The binder covers a surface built mostly from β-strands, together with neighbouring loops and a small part of a helix, on a NUDIX hydrolase from Brevibacillus. The sequence shown may be just one domain of that enzyme. The binder is a nanobody, numbered sequentially along its chain rather than by an antibody scheme.

Target sequence: MELLHVNVAYVLLYDPDADKVLMVQNEEHWSLPGGKREAGELLCDAAKREAMEETGLSVQVGQIVHVSEKVIGREFATFVTFMGEIVGGELGTTDSEIQASGKALPKQKS

Starting nanobody: EVQLVESGGGLVQPGGSLRLSCAASGRTARIDAVGWFRQAPGQEREFVALINWDGGSTDYSDSAKGRFTISRDNAKNTVYLQMNSLKPEDTGVYFCAAFIIKLPSWSYWGQGTQVTVSS

The predicted pose of the binder on its target:
């Protein structure tokens, strides 16, 4: 049996003045902007493309700040989060089922 | 919005067969996989089988291997679970669910269809 490899890229867009992270909502589910890498794309390019599609913002991506893995069925999935910077665009989405909003960072408590 | 509707459940004798259907509608392009889960009374919902939306690759729980086959009709956005050699322990409510990998989460669920295997 052969495992398939799938890659998902996210971008972390942090506003230090507001202490908020930009999140997107699909129905009742919030996530960072991001999605599955398409054929011929680098992960960083997938993150930029998904940010534009989901938020209307042009971003540059920097360092990777989180990586996780999960086996889903027979697929080996890798999730990569990049630190990003907004470099243009206006907040909005072309997807009628996706909303974007700044969210306060949760405070980590033990 | 994705809606999932199961059908095909019923009462069957041990050793019999059933085919469950899961009709997907709405924004189905967001789906990365569809799976079947089952829940017996007093038990946690358990994974049965899945099929990846793009490539059609499949996976099964140990209890389903060799007896159940998951498949997809691309033209109808319908996923099937063919269940053969049914046993009383297969009794439960069967749910289909859609997986959204970017979350990652089984984010959309049907209401379920009852399968009862008894003599």
């Amino acid at each position: 049996m052969e495992l398939l490899h799938v890659n998902v890229a996210y971008v972390l867009l942090y506003d230090p003045d507001a202490d908020k992270v930009l999140m997107v909502q699909n129905e009742e589910h919030w996530s960072l902007p991001g999605g599955k890498r398409e054929a011929g794309e680098l992960l960083c390019d997938a993150a930029k493309r998904e940010a534009m599609e989901e938020t209307g913002l042009s971003v540059q991506v920097g360092q990777i700040v989180h990586v996780s893995e999960k086996v889903i069925g027979r697929e080996f999935a890798t999730f990569v989060t990049f630190m990003g910077e907004i470099v243009g665009g206006e907040l909005g989405t072309t997807d009628s089922e996706i909303q974007a909003s700044g969210k306060a960072l949760p405070k980590q408590k033990s | 919005e994705v809606q999932l509707v199961e059908s095909g459940g019923g009462l069957v004798q041990p050793g019999g067969s059933l085919r469950l259907s899961c009709a997907a509608s709405g924004r189905t392009a967001r789906i990365d996989a569809v799976g079947w889960f089952r829940q017996a009374p007093g038990q946690e919902r358990e994974f049965v089988a899945l099929i990846n939306w793009d490539g059609g690759s499949t996976d099964y729980s140990d209890s389903a291997k060799g007896r159940f086959t998951i498949s997809r009709d691309n033209a109808k956005n319908t996923v099937y679970l063919q269940m053969n050699s049914l046993k009383p322990e297969d009794t439960g409510v069967y749910f289909c669910a859609a997986f959204i990998i970017k979350l990652p989460s089984w984010s959309y669920w049907g209401q379920g269809t009852q399968v009862t295997v008894s003599s």

All structures and outcomes here are computed predictions, and none has been tested by experiment. Each candidate carries mutations in the nanobody and is compared with the template, the best design so far.

## Candidate 1

D32L + F99V + L103F is predicted to be harmful. In the starting template, Asp32 in CDR1 forms a salt bridge with target Lys36, while Phe99 and Leu103 in CDR3 rest on target Ile72 and His29. The candidate has no reliable pose, so lost charge and altered packing are both possible causes.

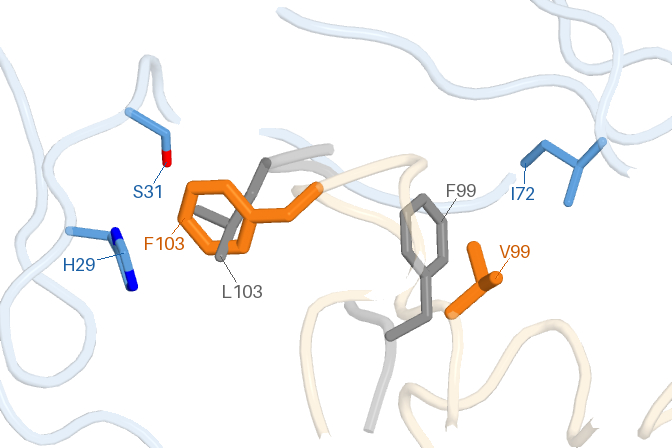
L103F and F99V near target His29, Ser31 and Ile72, with old side chains in gray, new ones in orange and target residues in blue. In every panel, a dashed line is a polar contact in that particular model; the text counts only contacts that most of the models share.

## Candidate 2

The prediction for R27F + R30S + Y108I is also harmful. The template's Arg27 pairs with target Asp95 and Glu97, its Arg30 grazes the same region, and its Tyr108 leans on target Glu27. No dependable pose emerges, perhaps because two positive charges are removed beside an acidic patch.

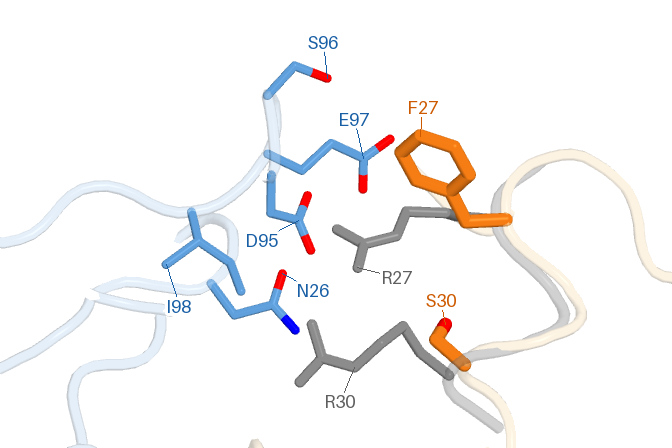
R27F and R30S, laid onto the template's pose, near target Asn26, Asp95 and Glu97.

## Candidate 3

R30H + D32H, both in CDR1, is predicted to be very helpful. Binder position 32 gives up its salt bridge to target Lys36, and the histidine instead packs against target Val6 and Glu75, hydrogen-bonding to the latter. The binder's His30 only brushes target Asn26, while its Phe99 gains target Lys70. A ring that can both pack and hydrogen-bond plausibly suits this mixed surface, though neither mutation is tested alone. This candidate becomes the template.

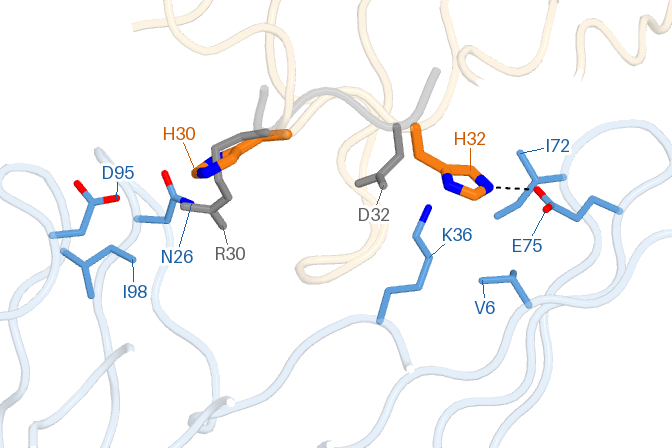
D32H and R30H among target Val6, Asn26, Lys36 and Glu75.

## Candidate 4

K102L + P104Y, in CDR3, is predicted to be very harmful. The template's Lys102 forms a salt bridge with Glu54 on the target's helix and hydrogen-bonds to the backbone of target Gly34, and its Pro104 sits on target Phe79. Leucine cannot make those polar side-chain bonds, and tyrosine may be too bulky. Either could explain why no convincing pose is found.

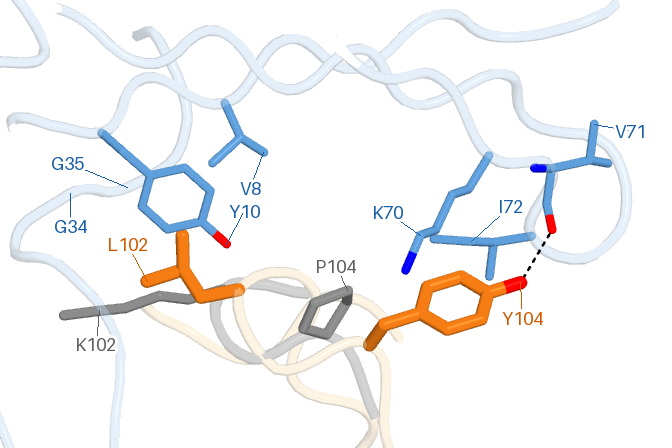
K102L and P104Y near target Tyr10, Gly34 and Lys70.

## Candidate 5

A very harmful effect is predicted for T58I + S107D. In the template, the backbone of Thr58 in CDR2 hydrogen-bonds to target Arg74, and Ser107 in CDR3 touches target His29. The candidate cannot be placed with confidence. An aspartate may be unwelcome near target Glu27 and Glu28, but the isoleucine could also be responsible.

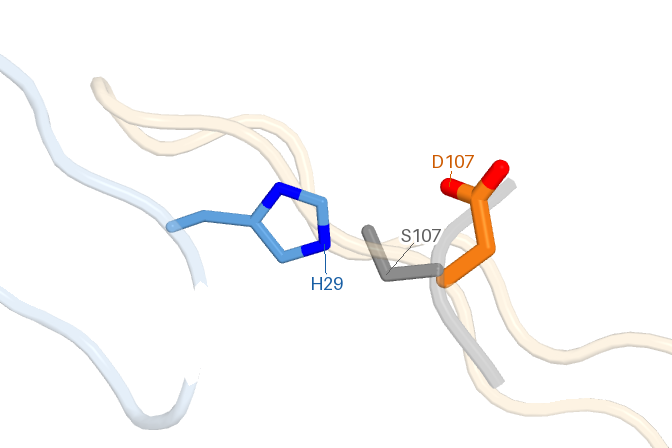
S107D, laid onto the template's pose, beside target His29.

## Candidate 6

A29N + D59Y + P104Q, one mutation in each CDR, is predicted to be helpful. The binder's Gln104 keeps the proline's packing on target Phe79, and adds a hydrogen bond to target Tyr10 and a backbone one with target Lys70. Its Tyr59 covers target Gly73 and Arg74, where the aspartate reached only Gly73. Binder position 29 makes no lasting contact either way. The gain may come from the added bonds, the broader packing or both, and all three mutations enter the template.

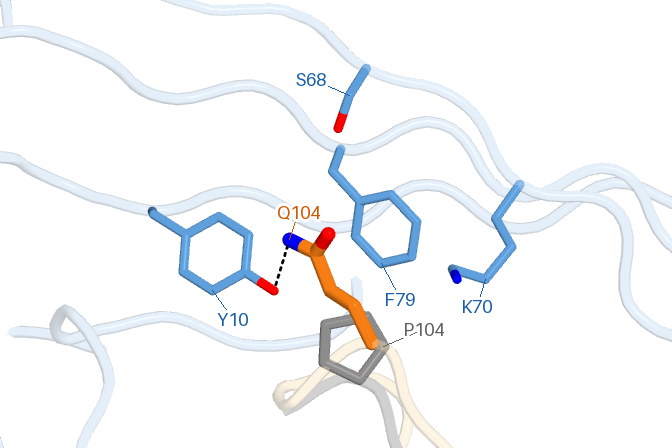
P104Q among target Tyr10, Ser68, Lys70 and Phe79.

## Candidate 7

R27L + D54A + L103Q comes out as harmful in the prediction. The binder's Leu27 still touches target Glu97 but cannot form the arginine's salt bridge. Its Ala54 loses only a faint contact with target Lys36, and its Gln103 stays on target His29. The missing charge pair is the most visible explanation, although it is not isolated.

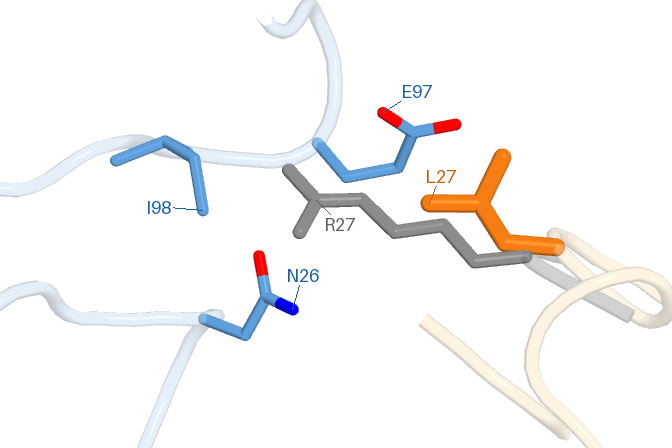
R27L near target Asn26, Glu97 and Ile98.

## Candidate 8

K102S + L103H is predicted to be very harmful. The binder's Ser102 keeps the backbone hydrogen bond to target Tyr10 but loses the packing on target Gly34 and the salt bridge to Glu54. Its His103 adds contacts at target Asn26 and His29, yet packing elsewhere on target Lys70, Ile72 and Arg74 recedes. Together with candidate 4, this suggests that the lysine's reach and charge matter.

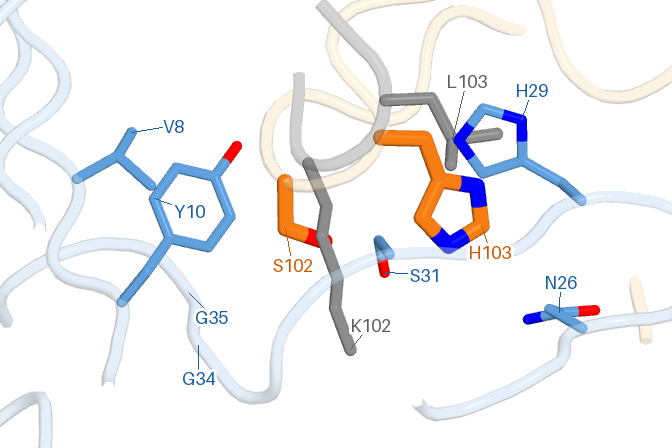
K102S and L103H near target Tyr10, Asn26, His29 and Gly34.

## Candidate 9

For I31F + S107G, the predicted effect is helpful. The mutated residues' own contacts do not explain it: binder position 31 has no stable partner before or after, and position 107 still only skims target His29. Nearby, the binder's Arg27, His30 and His32 gain packing on target Glu27, Asn26 and Ile72, respectively, so CDR1 may be settling differently. Both mutations join the template.

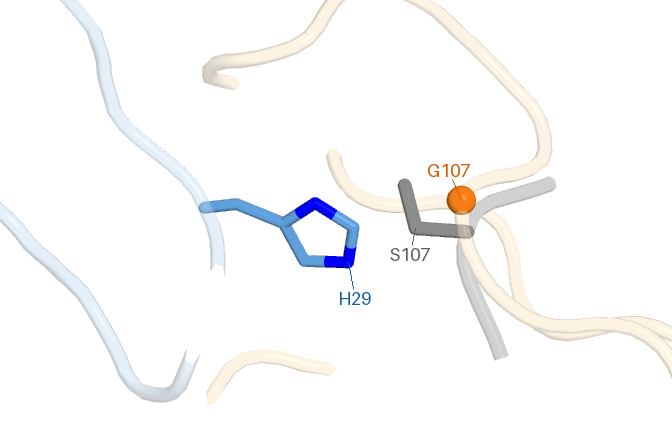
S107G beside target His29.

## Candidate 10

Y59S + L103Y is predicted to be harmful. The binder's Ser59 trades packing on target Arg74 for a hydrogen bond to its backbone, and Tyr103 spreads from target His29 onto Ser31. Meanwhile, the binder's CDR1 loses packing on target Asn26 and Glu27 and a hydrogen bond to Lys36. The new contacts apparently do not make up for these losses.

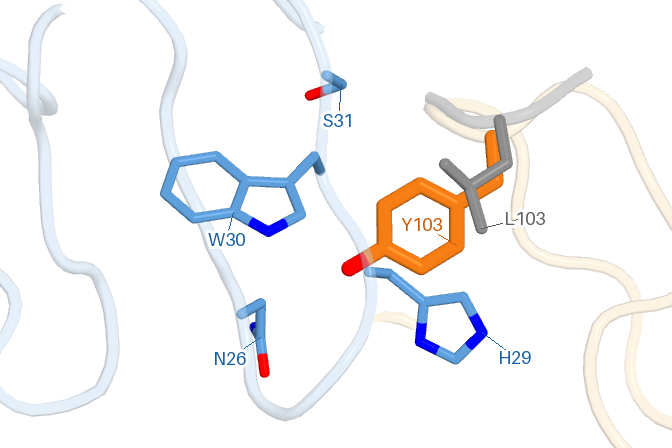
L103Y near target Asn26, His29, Trp30 and Ser31.

## Candidate 11

With H32D + Q104Y, the prediction is very harmful. The template's His32 hydrogen-bonds to target Lys36 and Glu75, and its Gln104 to target Tyr10 and Ser68. The candidate yields no trustworthy pose. Aspartate could repel target Glu75, though the starting design docks with it. Tyrosine at binder position 104 also appears in candidate 4, which hints at crowding there.

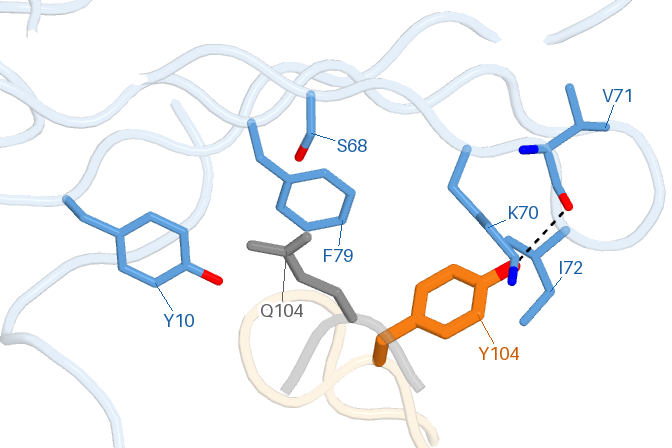
Q104Y among target Tyr10, Ser68, Lys70 and Phe79.

## Candidate 12

R27Q + F99V + Y108K is predicted to be very harmful. It removes the binder's salt bridge to target Glu97, the phenyl ring lying on target Lys70 and Ile72, and the tyrosine resting on target His29. The pose is left uncertain, and the blame cannot be divided.

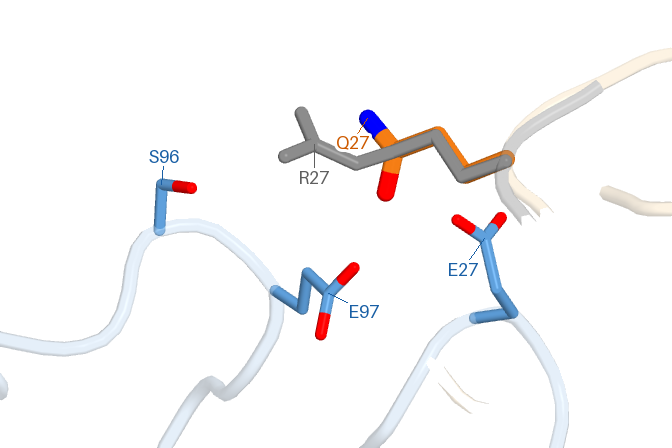
R27Q, laid onto the template's pose, near target Glu27, Ser96 and Glu97.

## Candidate 13

L103I + G107S is predicted to be harmless, with no real gain either. The binder's Ile103 packs on target His29 as leucine does, and its Ser107 barely reaches that residue, like the glycine. Glycine therefore seems dispensable here, hinting that Phe31 may matter more in candidate 9. The template is kept.

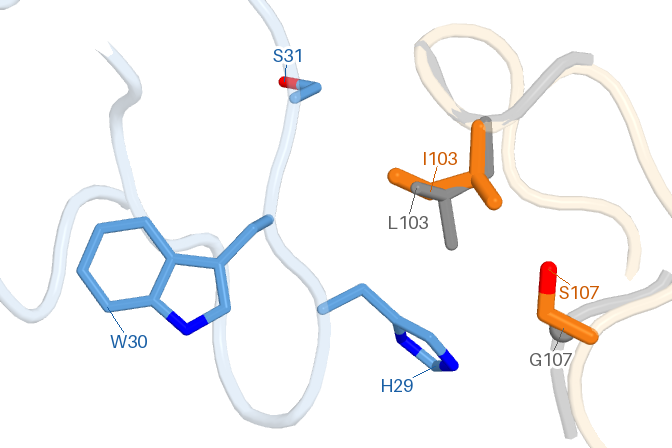
L103I and G107S near target His29, Trp30 and Ser31.

## Candidate 14

N29D + L103I is likewise harmless by prediction, and the template stays. The binder's Asp29 loses a marginal contact with target Glu97, its Ile103 again lies on target His29, and its Ile101 slips off target Val8. Leucine and isoleucine, alike in size and hydrophobicity, appear interchangeable at position 103.

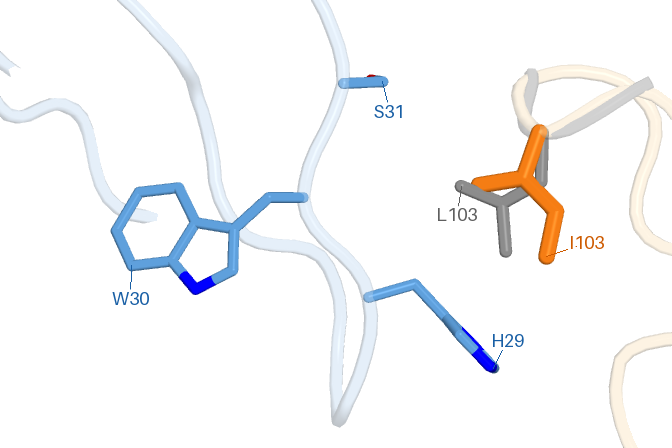
L103I beside target His29, Trp30 and Ser31.

## Candidate 15

A harmful result is predicted for H32N + Y59D. The binder's Asn32 keeps the hydrogen bond to target Glu75 but loses Lys36 and Ile72, and its Asp59 no longer covers target Arg74. The binder's Asn52 also shifts from target Glu75 to nearby backbone atoms. Both mutations replace a ring with a smaller polar group, which probably thins the packing.

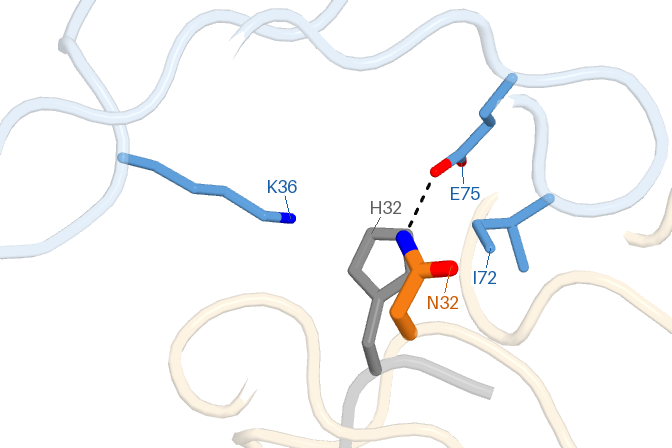
H32N near target Lys36, Ile72 and Glu75.

## Candidate 16

N29S + F99L is predicted to be harmful. The binder's Ser29 grazes target Glu97 as asparagine does. Its Leu99 keeps target Ile72 but loses Lys70, and its His32 and Leu50 also leave Ile72. The broad phenyl ring may be needed to span this strand and steady the surrounding contacts.

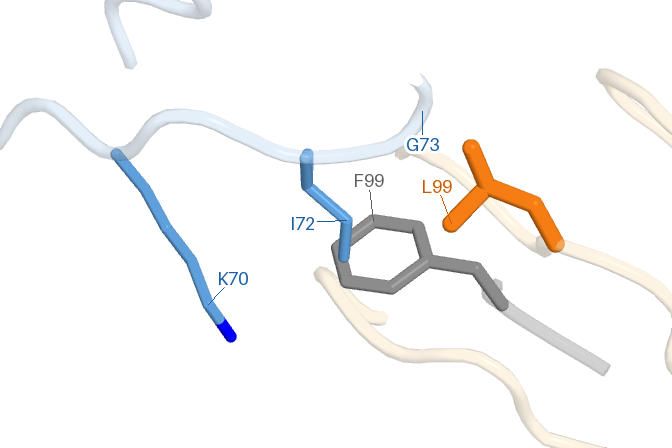
F99L near target Lys70, Ile72 and Gly73.

## Candidate 17

F99L + G107R + Y108F also gives a harmful prediction. The binder's Leu99 again misses target Lys70. Its Arg107 now packs on target His29, while the ring at position 108 moves from there to target Glu27. The binder's His32 loses its hydrogen bond to target Lys36 and its packing on Ile72. The overlap with candidate 16 points toward F99L, without proving it.

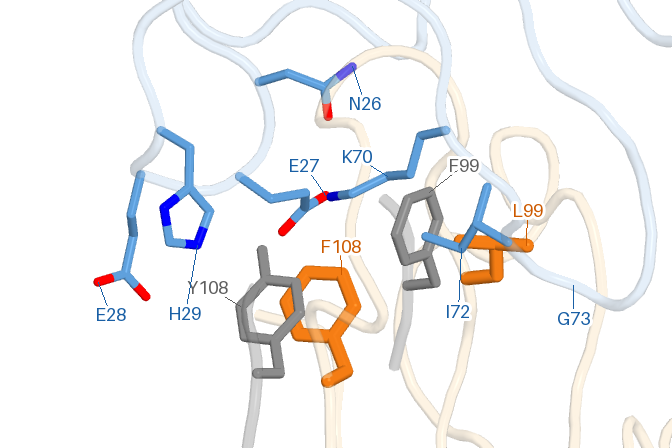
Y108F and F99L near target Glu27, His29, Lys70 and Ile72.

## Candidate 18

N52I + F99L is predicted to be very harmful. Isoleucine cannot replace the hydrogen bond from the template's Asn52, in CDR2, to target Glu75, and leucine again displaces the ring lying on target Lys70 and Ile72. No credible pose results. Since the other F99L candidates still dock, a hydrophobic group beside the target's carboxylate probably adds to the damage.

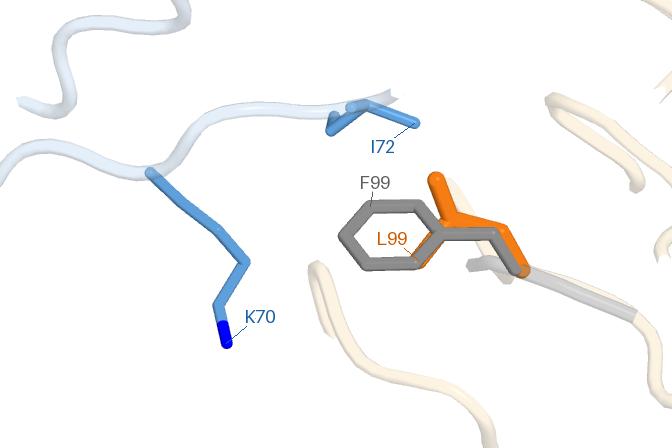
F99L, laid onto the template's pose, near target Lys70 and Ile72.

## Candidate 19

The predicted effect of N29S + Y59D is harmful. The binder's Ser29 loses only a fleeting contact with target Glu97, and its Asp59 still touches target Gly73 and Arg74, so the contacts offer little explanation. Every candidate that removes Tyr59 falls behind, however, which is consistent with a preference for its larger surface.

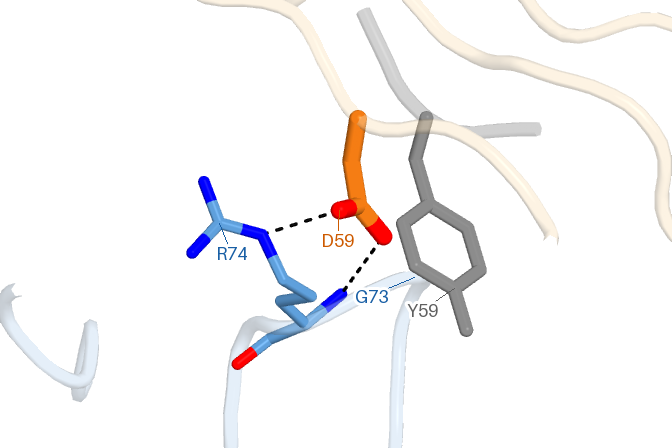
Y59D beside target Gly73 and Arg74.

## What the target wants

The best design is candidate 9, which carries A29N + R30H + I31F + D32H + D59Y + P104Q + S107G. Its modelled interface is confident and is predicted to be far better than the starting one.

Final nanobody: EVQLVESGGGLVQPGGSLRLSCAASGRTNHFHAVGWFRQAPGQEREFVALINWDGGSTYYSDSAKGRFTISRDNAKNTVYLQMNSLKPEDTGVYFCAAFIIKLQSWGYWGQGTQVTVSS

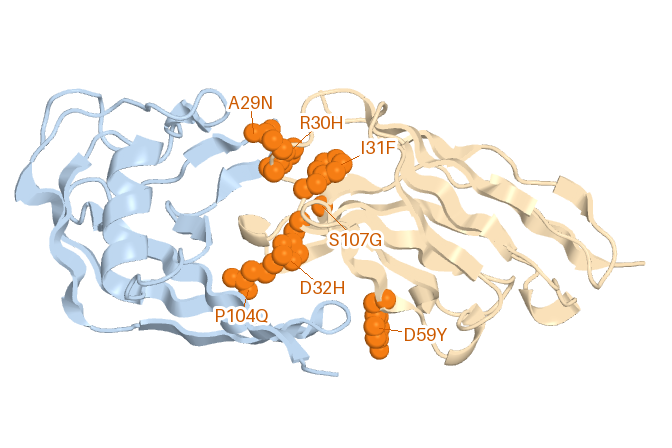
The final complex, with the target in pale blue, the binder in pale orange and side chains that differ from the start as orange spheres.

Because the mutations come in groups, each positional preference is an inference. In CDR3, the predictions favor a long, positive Lys102 reaching target Glu54 and Gly34, and a polar Gln104 bonding to target Tyr10 and Ser68. They favor an aromatic Phe99 across target Lys70 and Ile72, and leucine or isoleucine at binder position 103 against target His29. The binder's Ile101, never varied, packs on target Val8 and Phe79.

In CDR1 and CDR2, they favor a positive Arg27 opposite target Glu97, His32 bridging target Lys36 and Glu75, Asn52 bonding to that same glutamate, and a broad Tyr59 over target Gly73 and Arg74. The binder's His30, Phe31 and Tyr108 are worth keeping, though their separate roles are unresolved. Binder position 29 tolerates aspartate, and position 107 accepts glycine or serine.

The predictions argue against removing the binder's positive charges at 27 and 102, shrinking its rings at 32, 59 and 99, or placing tyrosine at 104, isoleucine at 52 or, less certainly, aspartate at 107.